# A helical minibinder on an EF hand from Ekhidna

The binder covered a surface formed by two helical stretches of the target, an EF hand protein from Ekhidna, and by neighbouring loop and strand residues. Nonpolar and aromatic side chains lay there among polar and charged ones. All structures and binding effects here were computed estimates, and none was tested by experiment.

Target: MSAEFQRKKLGYFFRILDLNSNSSLQMDDFTEMVEKVRVTMGYDPGDKGHQRITDKAVRLFNSLVDDIKPFSFNQVTEDEWVDFFLKKVILSKDEDILDEYKELIFNFMFDFFDQNRDGYISKKEYEDFYEIFGINKEYCDKAYHLLDKSQSGKLSRYDLMGAVEDFFAASDTTLPGNWIFGNWESEPHAVL

Starting binder, 63 residues: MSRDELYLEFYREVFRDYYRENGLDPAEAESADYYEMFEALADYSYDNPEKFDEMYRRLRERL

Backbone model:
């Protein structure tokens, strides 16, 4: 089995988070992502919603820095990112670390949509997710339907966390979870 | 102390230095929310890489 597929997916996700496309994940990428979520959700600056999504972003960033131990605090490189996840999470088959990052990613990228706390994400909320993170919307409908294993018309917390796990760890190119963040073979942001 | 508590302490420590260096009251750094602090620290670390990395190294010794 080759790790090339997992490496390519990890690089793709790094580039989703690297909003200014400078090949470096920095604190300002997270503050910009928080601002996009805040505006989309209609939160006022400093209110409970804004504070909650900021807390989730900071916790993810803290975990990345603590685990990756970048050479410079505010400059996680794509190589450092890929080497960490590939070596320490995927190839080591460390289920505890993988479970931790599934929670951190879900809490940062999805949990704020579930305002009524019923454990589901609607089609519209999944579309908003693509727009917030700059993912090509062409694949949004396909991904939503593939991830909805029960064909209930909405995605559960379990559907999404399972998809995150498959995206990061699976070598099987046929799994629906590979599509949770759109077409991993594409560039996530427009190149201008 | 948890990882996130140690990182918060680190952010507050650096943020107080930021206030002091800009002629602001360091005591007011304690009341800033995460977004205000996190955004300011992004700029501070870019402008003061050696100082910020030294404090980061001390944080790593505690973890």
């Amino acid at each position: 089995m080759s790790a090339e597929f997992q490496r390519k997916k990890l690089g793709y996700f790094f580039r989703i988070l690297d909003l200014n496309s400078n090949s470096s994940l920095q604190m300002d990428d997270f503050t910009e992502m928080v601002e996009k979520v805040r505006v989309t959700m209609g939160y006022d600056p400093g209110d409970k919603g804004h504070q909650r999504i900021t807390d989730k972003a900071v916790r993810l960033f803290n975990s990345l820095v603590d685990d990756i131990k970048p050479f410079s605090f505010n400059q996680v490189t794509e190589d450092e990112w890929v080497d960490f996840f590939l070596k320490k999470v995927i190839l080591s088959k460390d289920e505890d670390i993988l479970d931790e990052y599934k929670e951190l990613i879900f809490n940062f990228m999805f949990d704020f949509f579930d305002q009524n706390r019923d454990g589901y994400i609607s089609k519209k909320e999944y579309e908003d997710f693509y727009e917030i993170f700059g993912i090509n919307k062409e694949y949004c409908d396909k991904a939503y339907h593939l991830l909805d294993k029960s064909q209930s018309g909405k995605l559960s917390r379990y559907d999404l966390m399972g998809a995150v796990e498959d995206f990061f760890a699976a070598s099987d190119t046929t799994l629906p979870g590979n599509w949770i963040f759109g077409n991993w073979e594409s560039e996530p942001h427009a190149v201008l | 102390m948890s990882r996130d508590e140690l990182y918060l302490e680190f952010y507050r420590e650096v943020f107080r230095d930021y206030y002091r260096e800009n002629g602001l009251d360091p005591a007011e750094a304690e009341s800033a929310d995460y977004y205000e602090m996190f955004e300011a620290l992004a700029d501070y670390s870019y402008d003061n890489p050696e100082k910020f990395d030294e404090m980061y190294r001390r944080l790593r010794e505690r973890l």

Each candidate carried one or more replacements in the binder and was compared with its parent, the best design up to that point.

## The middle of helix 3

The first candidate, p.Tyr35Asp, replaced a ring that lay against target Thr31, Val34 and His50. With this change, predicted binding fell sharply, and no reliable bound arrangement emerged. A short, charged aspartate probably could not cover the partly nonpolar patch beneath the ring.

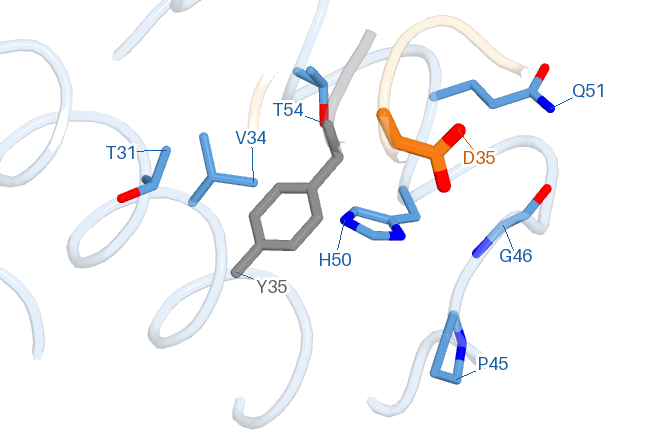
The p.Tyr35Asp site near target Thr31, Val34 and His50, with the old side chain gray, the new one orange and target residues blue. Only one of the repeated predictions is pictured each time, with dashes for its possible hydrogen bonds; the text counts only contacts that most of the models share.

Binder Phe38 nestled among target Met27, Thr31, Val58 and Phe61. Under p.Phe38Gln, the modelled interaction was strongly disfavoured, and the binder's placement became uncertain. Burying an amide among mostly hydrophobic neighbours would likely cost hydration with little in return.

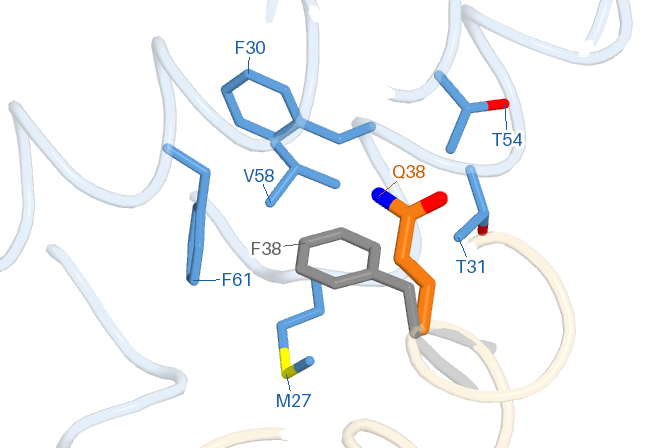
The p.Phe38Gln variant laid onto the earlier pose, near target Met27, Thr31, Val58 and Phe61.

## The rim of the interface

In p.Arg3Asn/p.Tyr35His/p.Asp53Ser, the arginine had touched target Ser63 and Asp66 and paired with Glu100, the tyrosine had covered the target's Val34 patch, and the aspartate had hydrogen-bonded to target Ser72. Binding dropped steeply in the model, leaving no dependable pose. Histidine may have been too small and polar for position 35, but three sites changed at once.

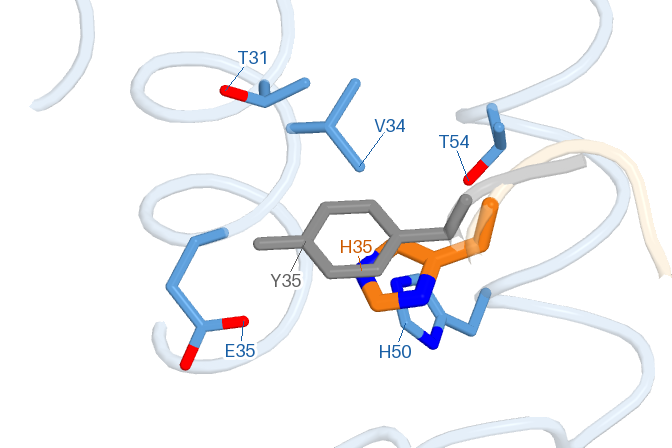
The p.Tyr35His site with target Thr31, Val34, Glu35, His50 and Thr54.

The candidate p.Leu41Phe/p.Ala42Ser/p.Arg60Tyr altered two neighbours of target Met27, the alanine also touching Asp28, and an arginine resting on target Lys69. It was predicted to be far looser than the parent and could not be placed with confidence. Added bulk or polarity beside the methionine was a possible cause, though neither was isolated.

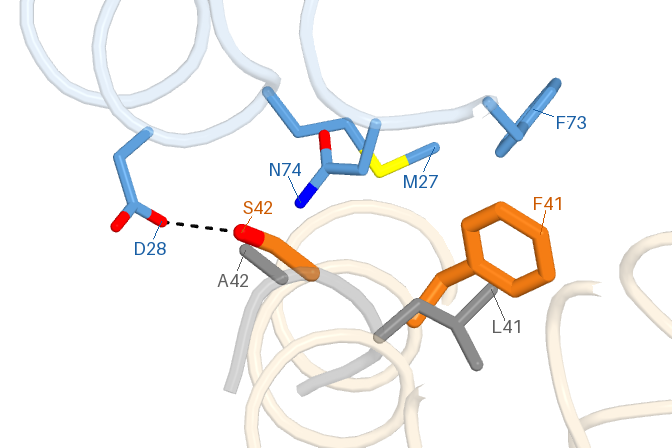
The p.Ala42Ser and p.Leu41Phe sites with target Met27, Asp28, Phe73 and Asn74.

As for p.Asp17Glu, in helix 1, the original residue had no lasting contact with the target. The candidate was expected to bind more tightly and became the parent. Glu17 made no steady contact either, although binder Tyr34 now reached target Thr54. Glutamate suits helices better than aspartate, so the benefit may have been indirect.

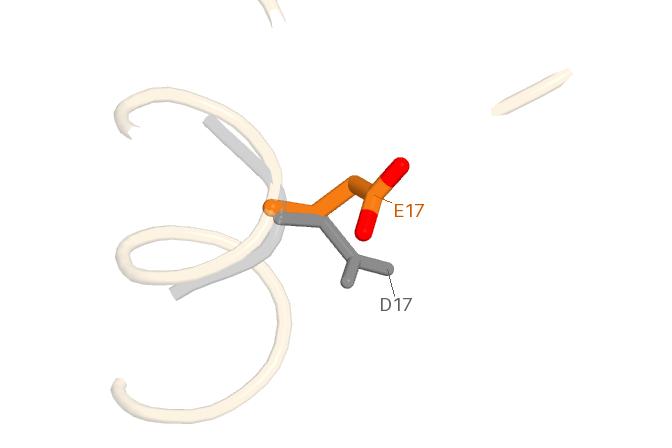
The p.Asp17Glu site, with no target residue close enough to be drawn.

Binder Tyr46 hydrogen-bonded to target Gln26 and Asp28. When p.Tyr46Leu was made, predicted binding went down. Leucine merely leaned on target Asp28, and binder Tyr34 lost target Thr54. This polar edge presumably suited a side chain with a hydroxyl group.

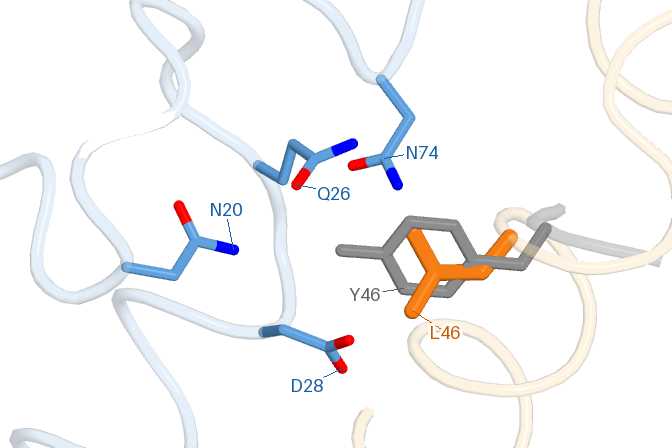
The p.Tyr46Leu site with target Asn20, Gln26, Asp28 and Asn74.

The candidate p.Asp4Glu/p.Leu41Ala/p.Tyr46Leu changed the same tyrosine, the leucine on target Met27, and an aspartate that paired with target Arg59 and hydrogen-bonded to Asn62. The computed interaction was disfavoured. Glu4 kept the salt bridge but not the hydrogen bond, while Ala41 and Leu46 only grazed the target. Losing Tyr46, already costly alone, may have been explanation enough.

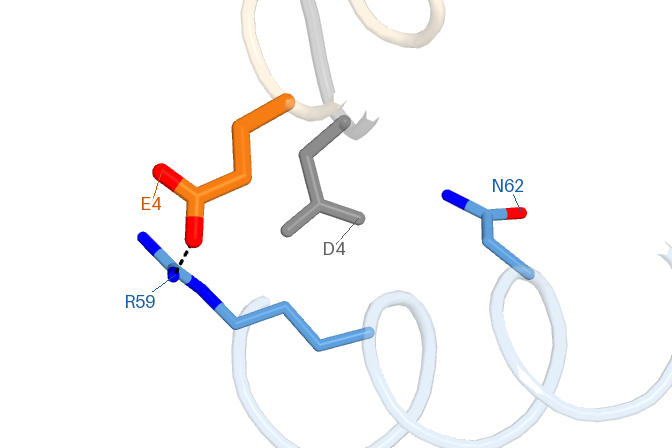
The p.Asp4Glu site with target Arg59 and Asn62.

## The contact face of helix 1

Three residues along one face changed in p.Arg3Tyr/p.Tyr7His/p.Tyr11Gln. Arg3 had paired with target Asp66, Asp67 and Glu100. Tyr7 and Tyr11 had both touched target Phe73 and hydrogen-bonded to its Asp66 and Asn62, respectively. Modelled binding plunged, and no trustworthy complex remained. Removing both tyrosines plausibly undid this helix's packing, though the three effects could not be separated.

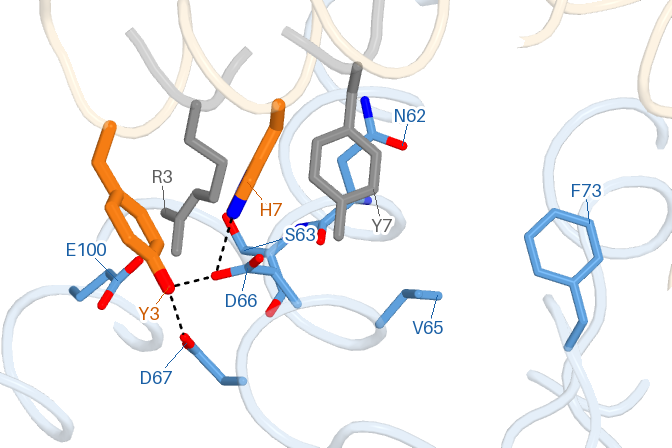
The p.Tyr7His and p.Arg3Tyr sites with target Asn62, Ser63, Val65, Asp66 and Glu100.

In p.Phe10Leu/p.Val14Ser/p.Tyr46Arg, the phenylalanine had rested on target Phe73, the valine had no steady partner, and the tyrosine had bonded to target Gln26 and Asp28. The candidate was predicted to be looser than the parent. Arg46 formed a salt bridge with target Asp28, but binder Leu10 and Tyr11 both lacked the Phe73 contact, and Ser14 stayed clear of the target. The new charge pair apparently did not offset the other changes.

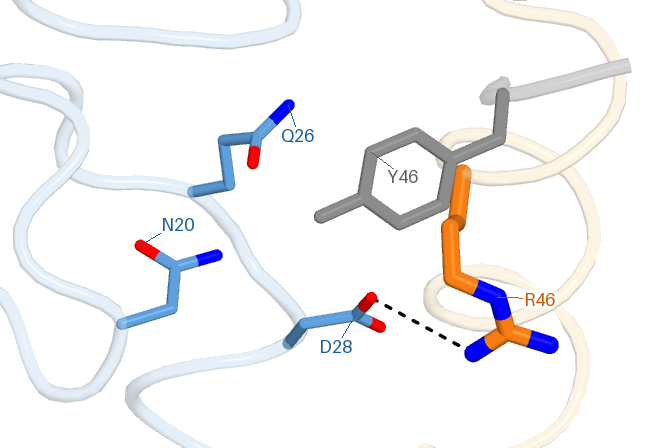
The p.Tyr46Arg site with target Asn20, Gln26 and Asp28.

## Along helix 3 and its flanks

Regarding p.Ala42Val, the original methyl group sat against target Met27 and Asp28. The candidate was expected to bind much more loosely. Valine touched the same pair, while binder Tyr34 lost target Thr54. The contacts hardly explained so large a drop, but a side chain branched next to the backbone may have crowded the site or strained the helix.

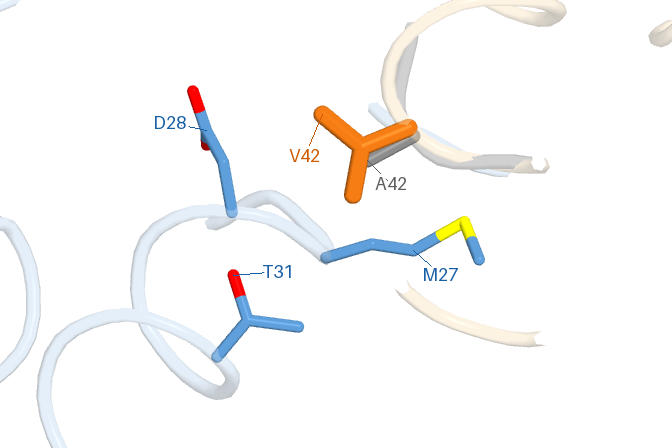
The p.Ala42Val site with target Met27, Asp28 and Thr31.

The candidate p.Tyr35Phe/p.Glu39Lys/p.Leu41Ala changed the ring on the target's Val34 patch, whose hydroxyl bonded to the Thr31 backbone, along with a glutamate grazing target Thr31 and the leucine on target Met27. With these replacements, predicted binding went up, and all three entered the new parent. Phe35 kept the packing and added target Glu35, while Lys39 and Ala41 made only glancing contact. Binder Tyr11 gained target Val58. Lysine may have suited the nearby acidic residues, but no replacement could be credited alone.

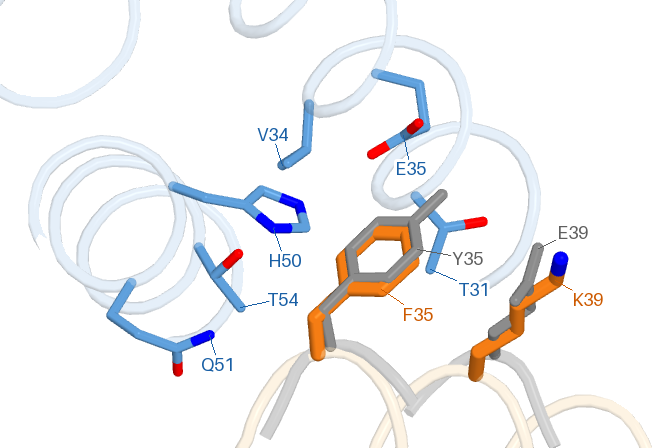
The p.Tyr35Phe and p.Glu39Lys sites with target Thr31, Val34, Glu35, His50 and Thr54.

Before p.Asp4Glu/p.Glu13Asp/p.Tyr46Leu, Asp4 paired with target Arg59, Glu13 had no regular partner, and Tyr46 now only brushed target Gln26 and Asn74. Under this variant, the modelled interaction was heavily disfavoured, with no convincing pose. The old contacts did not account for that, although aspartate at position 13 could have weakened helix 1.

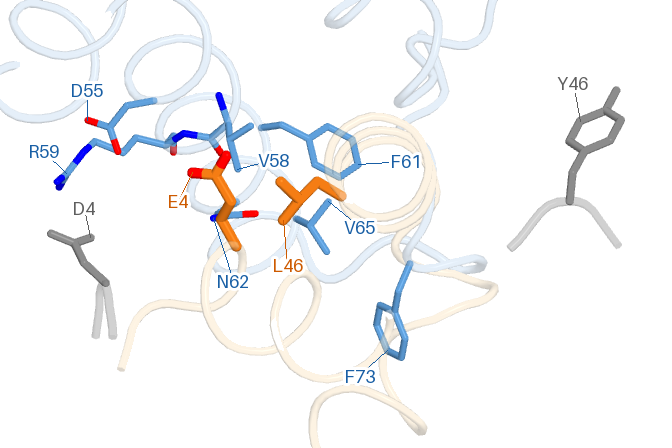
The p.Tyr46Leu and p.Asp4Glu variant laid onto the earlier pose, with target Val58, Arg59, Asn62 and Phe73.

The replacement p.Ala42Leu enlarged a residue that in this parent touched only target Met27. Binding declined in the model. Leucine reached target Asp28 as well, but binder Ser45 lost its hydrogen bond to target Asn74. As with valine, the extra bulk probably interfered with the helix's close approach.

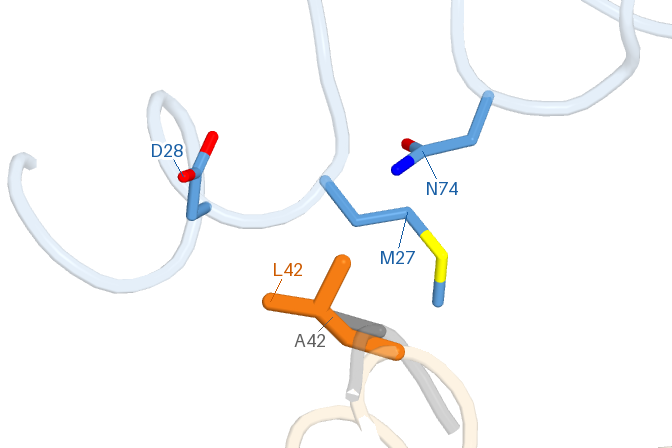
The p.Ala42Leu site with target Met27, Asp28 and Asn74.

## Contacts across helices 1, 3 and 4

In p.Arg3Tyr/p.Arg57His/p.Leu63Val, Arg3 had bonded to target Ser63 and Asp66, Arg57 had no stable contact, and Leu63 had skimmed target Asp66. The predicted outcome was a looser binder than the parent. Tyr3 gave up the salt bridge but hydrogen-bonded to target Ser63 and Glu100, and His57 bonded to the target's Phe71 backbone. Val63 made no steady contact, and binder Tyr11 lost target Val58. These mixed changes pointed to no single cause.

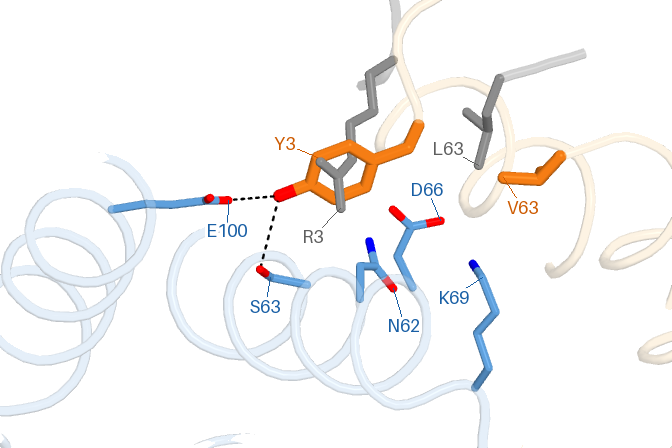
The p.Arg3Tyr and p.Leu63Val sites with target Asn62, Ser63, Asp66, Lys69 and Glu100.

With p.Tyr34Val/p.Lys39Thr/p.Phe52His, the tyrosine had lain on target Val58, the lysine had grazed Thr31 and the phenylalanine had met Phe73. This candidate was expected to bind far more loosely. Val34 touched target Thr54 instead, His52 shifted to target Asn74, and Thr39 still only grazed Thr31. Losing two aromatic contacts with hydrophobic partners was a likely contributor.

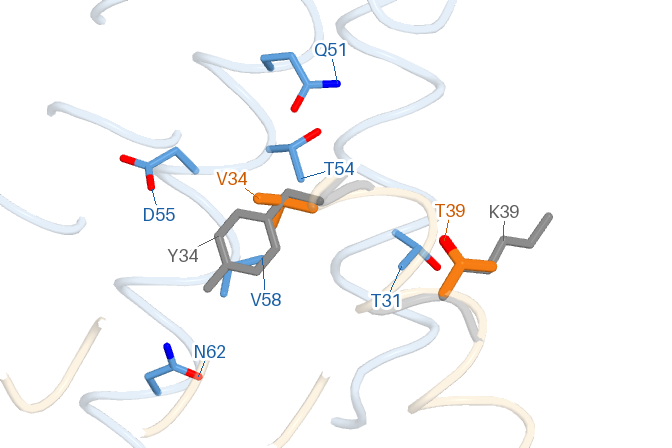
The p.Tyr34Val and p.Lys39Thr sites with target Thr31, Thr54, Asp55 and Val58.

Binder Asp4 lay against target Arg59 and formed a salt bridge with it. When p.Asp4Glu was made alone, predicted binding stayed about level, and the parent was kept. Glutamate still touched the arginine but traded the salt bridge for a hydrogen bond to target Asn62. Either acid seemed acceptable, suggesting that the earlier losses involving Glu4 depended on the accompanying replacements.

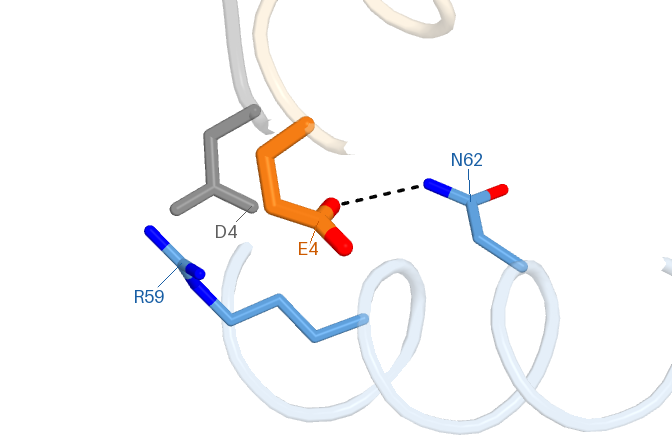
The p.Asp4Glu site beside target Arg59 and Asn62.

The candidate p.Phe35Val/p.Ala42Leu/p.Arg57Val replaced the ring over target Thr31, Val34, Glu35, His50 and Thr54, the alanine on target Met27, and an arginine without a steady partner. The computed interaction was strongly disfavoured. Val35 reached only target His50, Gln51 and Thr54, Leu42 added target Asp28, and Val57 remained unengaged. Binder Phe38 also lost target Phe61. Reduced coverage at position 35 probably compounded the known cost of Leu42.

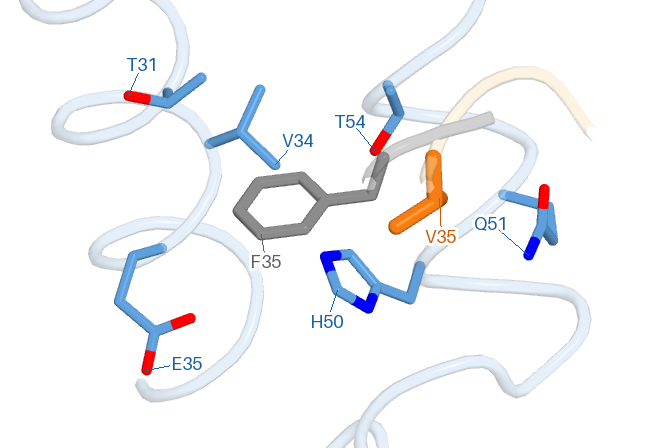
The p.Phe35Val site with target Thr31, Val34, His50, Gln51 and Thr54.

In p.Arg3Tyr/p.Phe35Tyr/p.Arg60Ala, both arginines had paired with target Asp66, Arg60 also lying near the like charge of target Lys69, and the phenylalanine had covered the Val34 patch. Binding rose in the model, and this candidate became the parent. Tyr35 kept the ring's contacts, Tyr3 lay on target Arg59 and Asp66, and Ala60 only brushed Lys69. Binder Tyr3, Tyr7 and Tyr56 all hydrogen-bonded to target Asp66, and Tyr56 also to Lys69. Relieved repulsion and these bonds may both have helped, though no replacement was isolated.

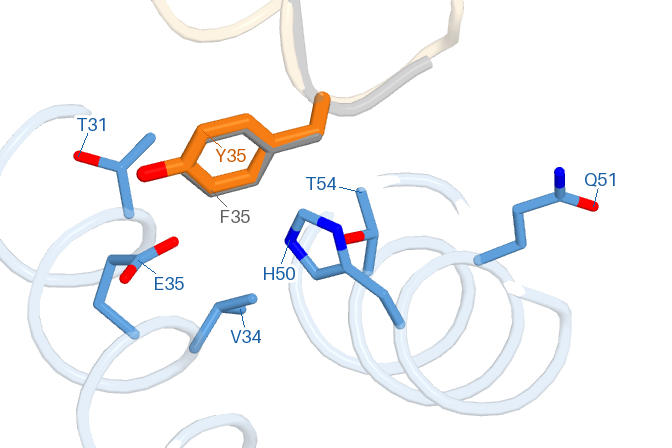
The p.Phe35Tyr site with target Thr31, Val34, Glu35, His50 and Thr54.

## The interface as a whole

That candidate was the best overall, with a confidently modelled interface and far better predicted binding than the start. It carried p.Arg3Tyr/p.Asp17Glu/p.Glu39Lys/p.Leu41Ala/p.Arg60Ala, position 35 having returned to tyrosine.

Final binder: MSYDELYLEFYREVFREYYRENGLDPAEAESADYYEMFKAAADYSYDNPEKFDEMYRRLAERL

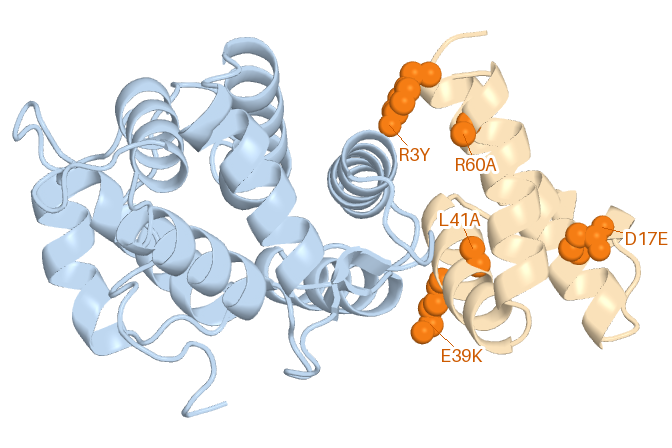
The whole final complex, with the target pale blue, the binder pale orange and side chains that differ from the start as orange spheres.

The predictions favoured an aromatic core on helix 3: Phe38 against target Met27, Val58 and Phe61, and tyrosine or phenylalanine at position 35 over target Thr31, Val34 and His50. They also favoured a small alanine at position 42 beside target Met27 and Tyr46 at the polar edge by target Gln26.

Evidence from combined replacements supported keeping binder Tyr7 and Tyr11 near target Asn62 and Asp66, Tyr34 on target Val58, and Phe52 on target Phe73. Binder Tyr56, never varied, joined the tyrosines bonding to target Asp66, and either acid served at position 4 opposite target Arg59. The predictions argued against small or strongly polar replacements in the aromatic core, extra bulk at position 42, leucine at position 46 and, more tentatively, a positive charge beside target Lys69.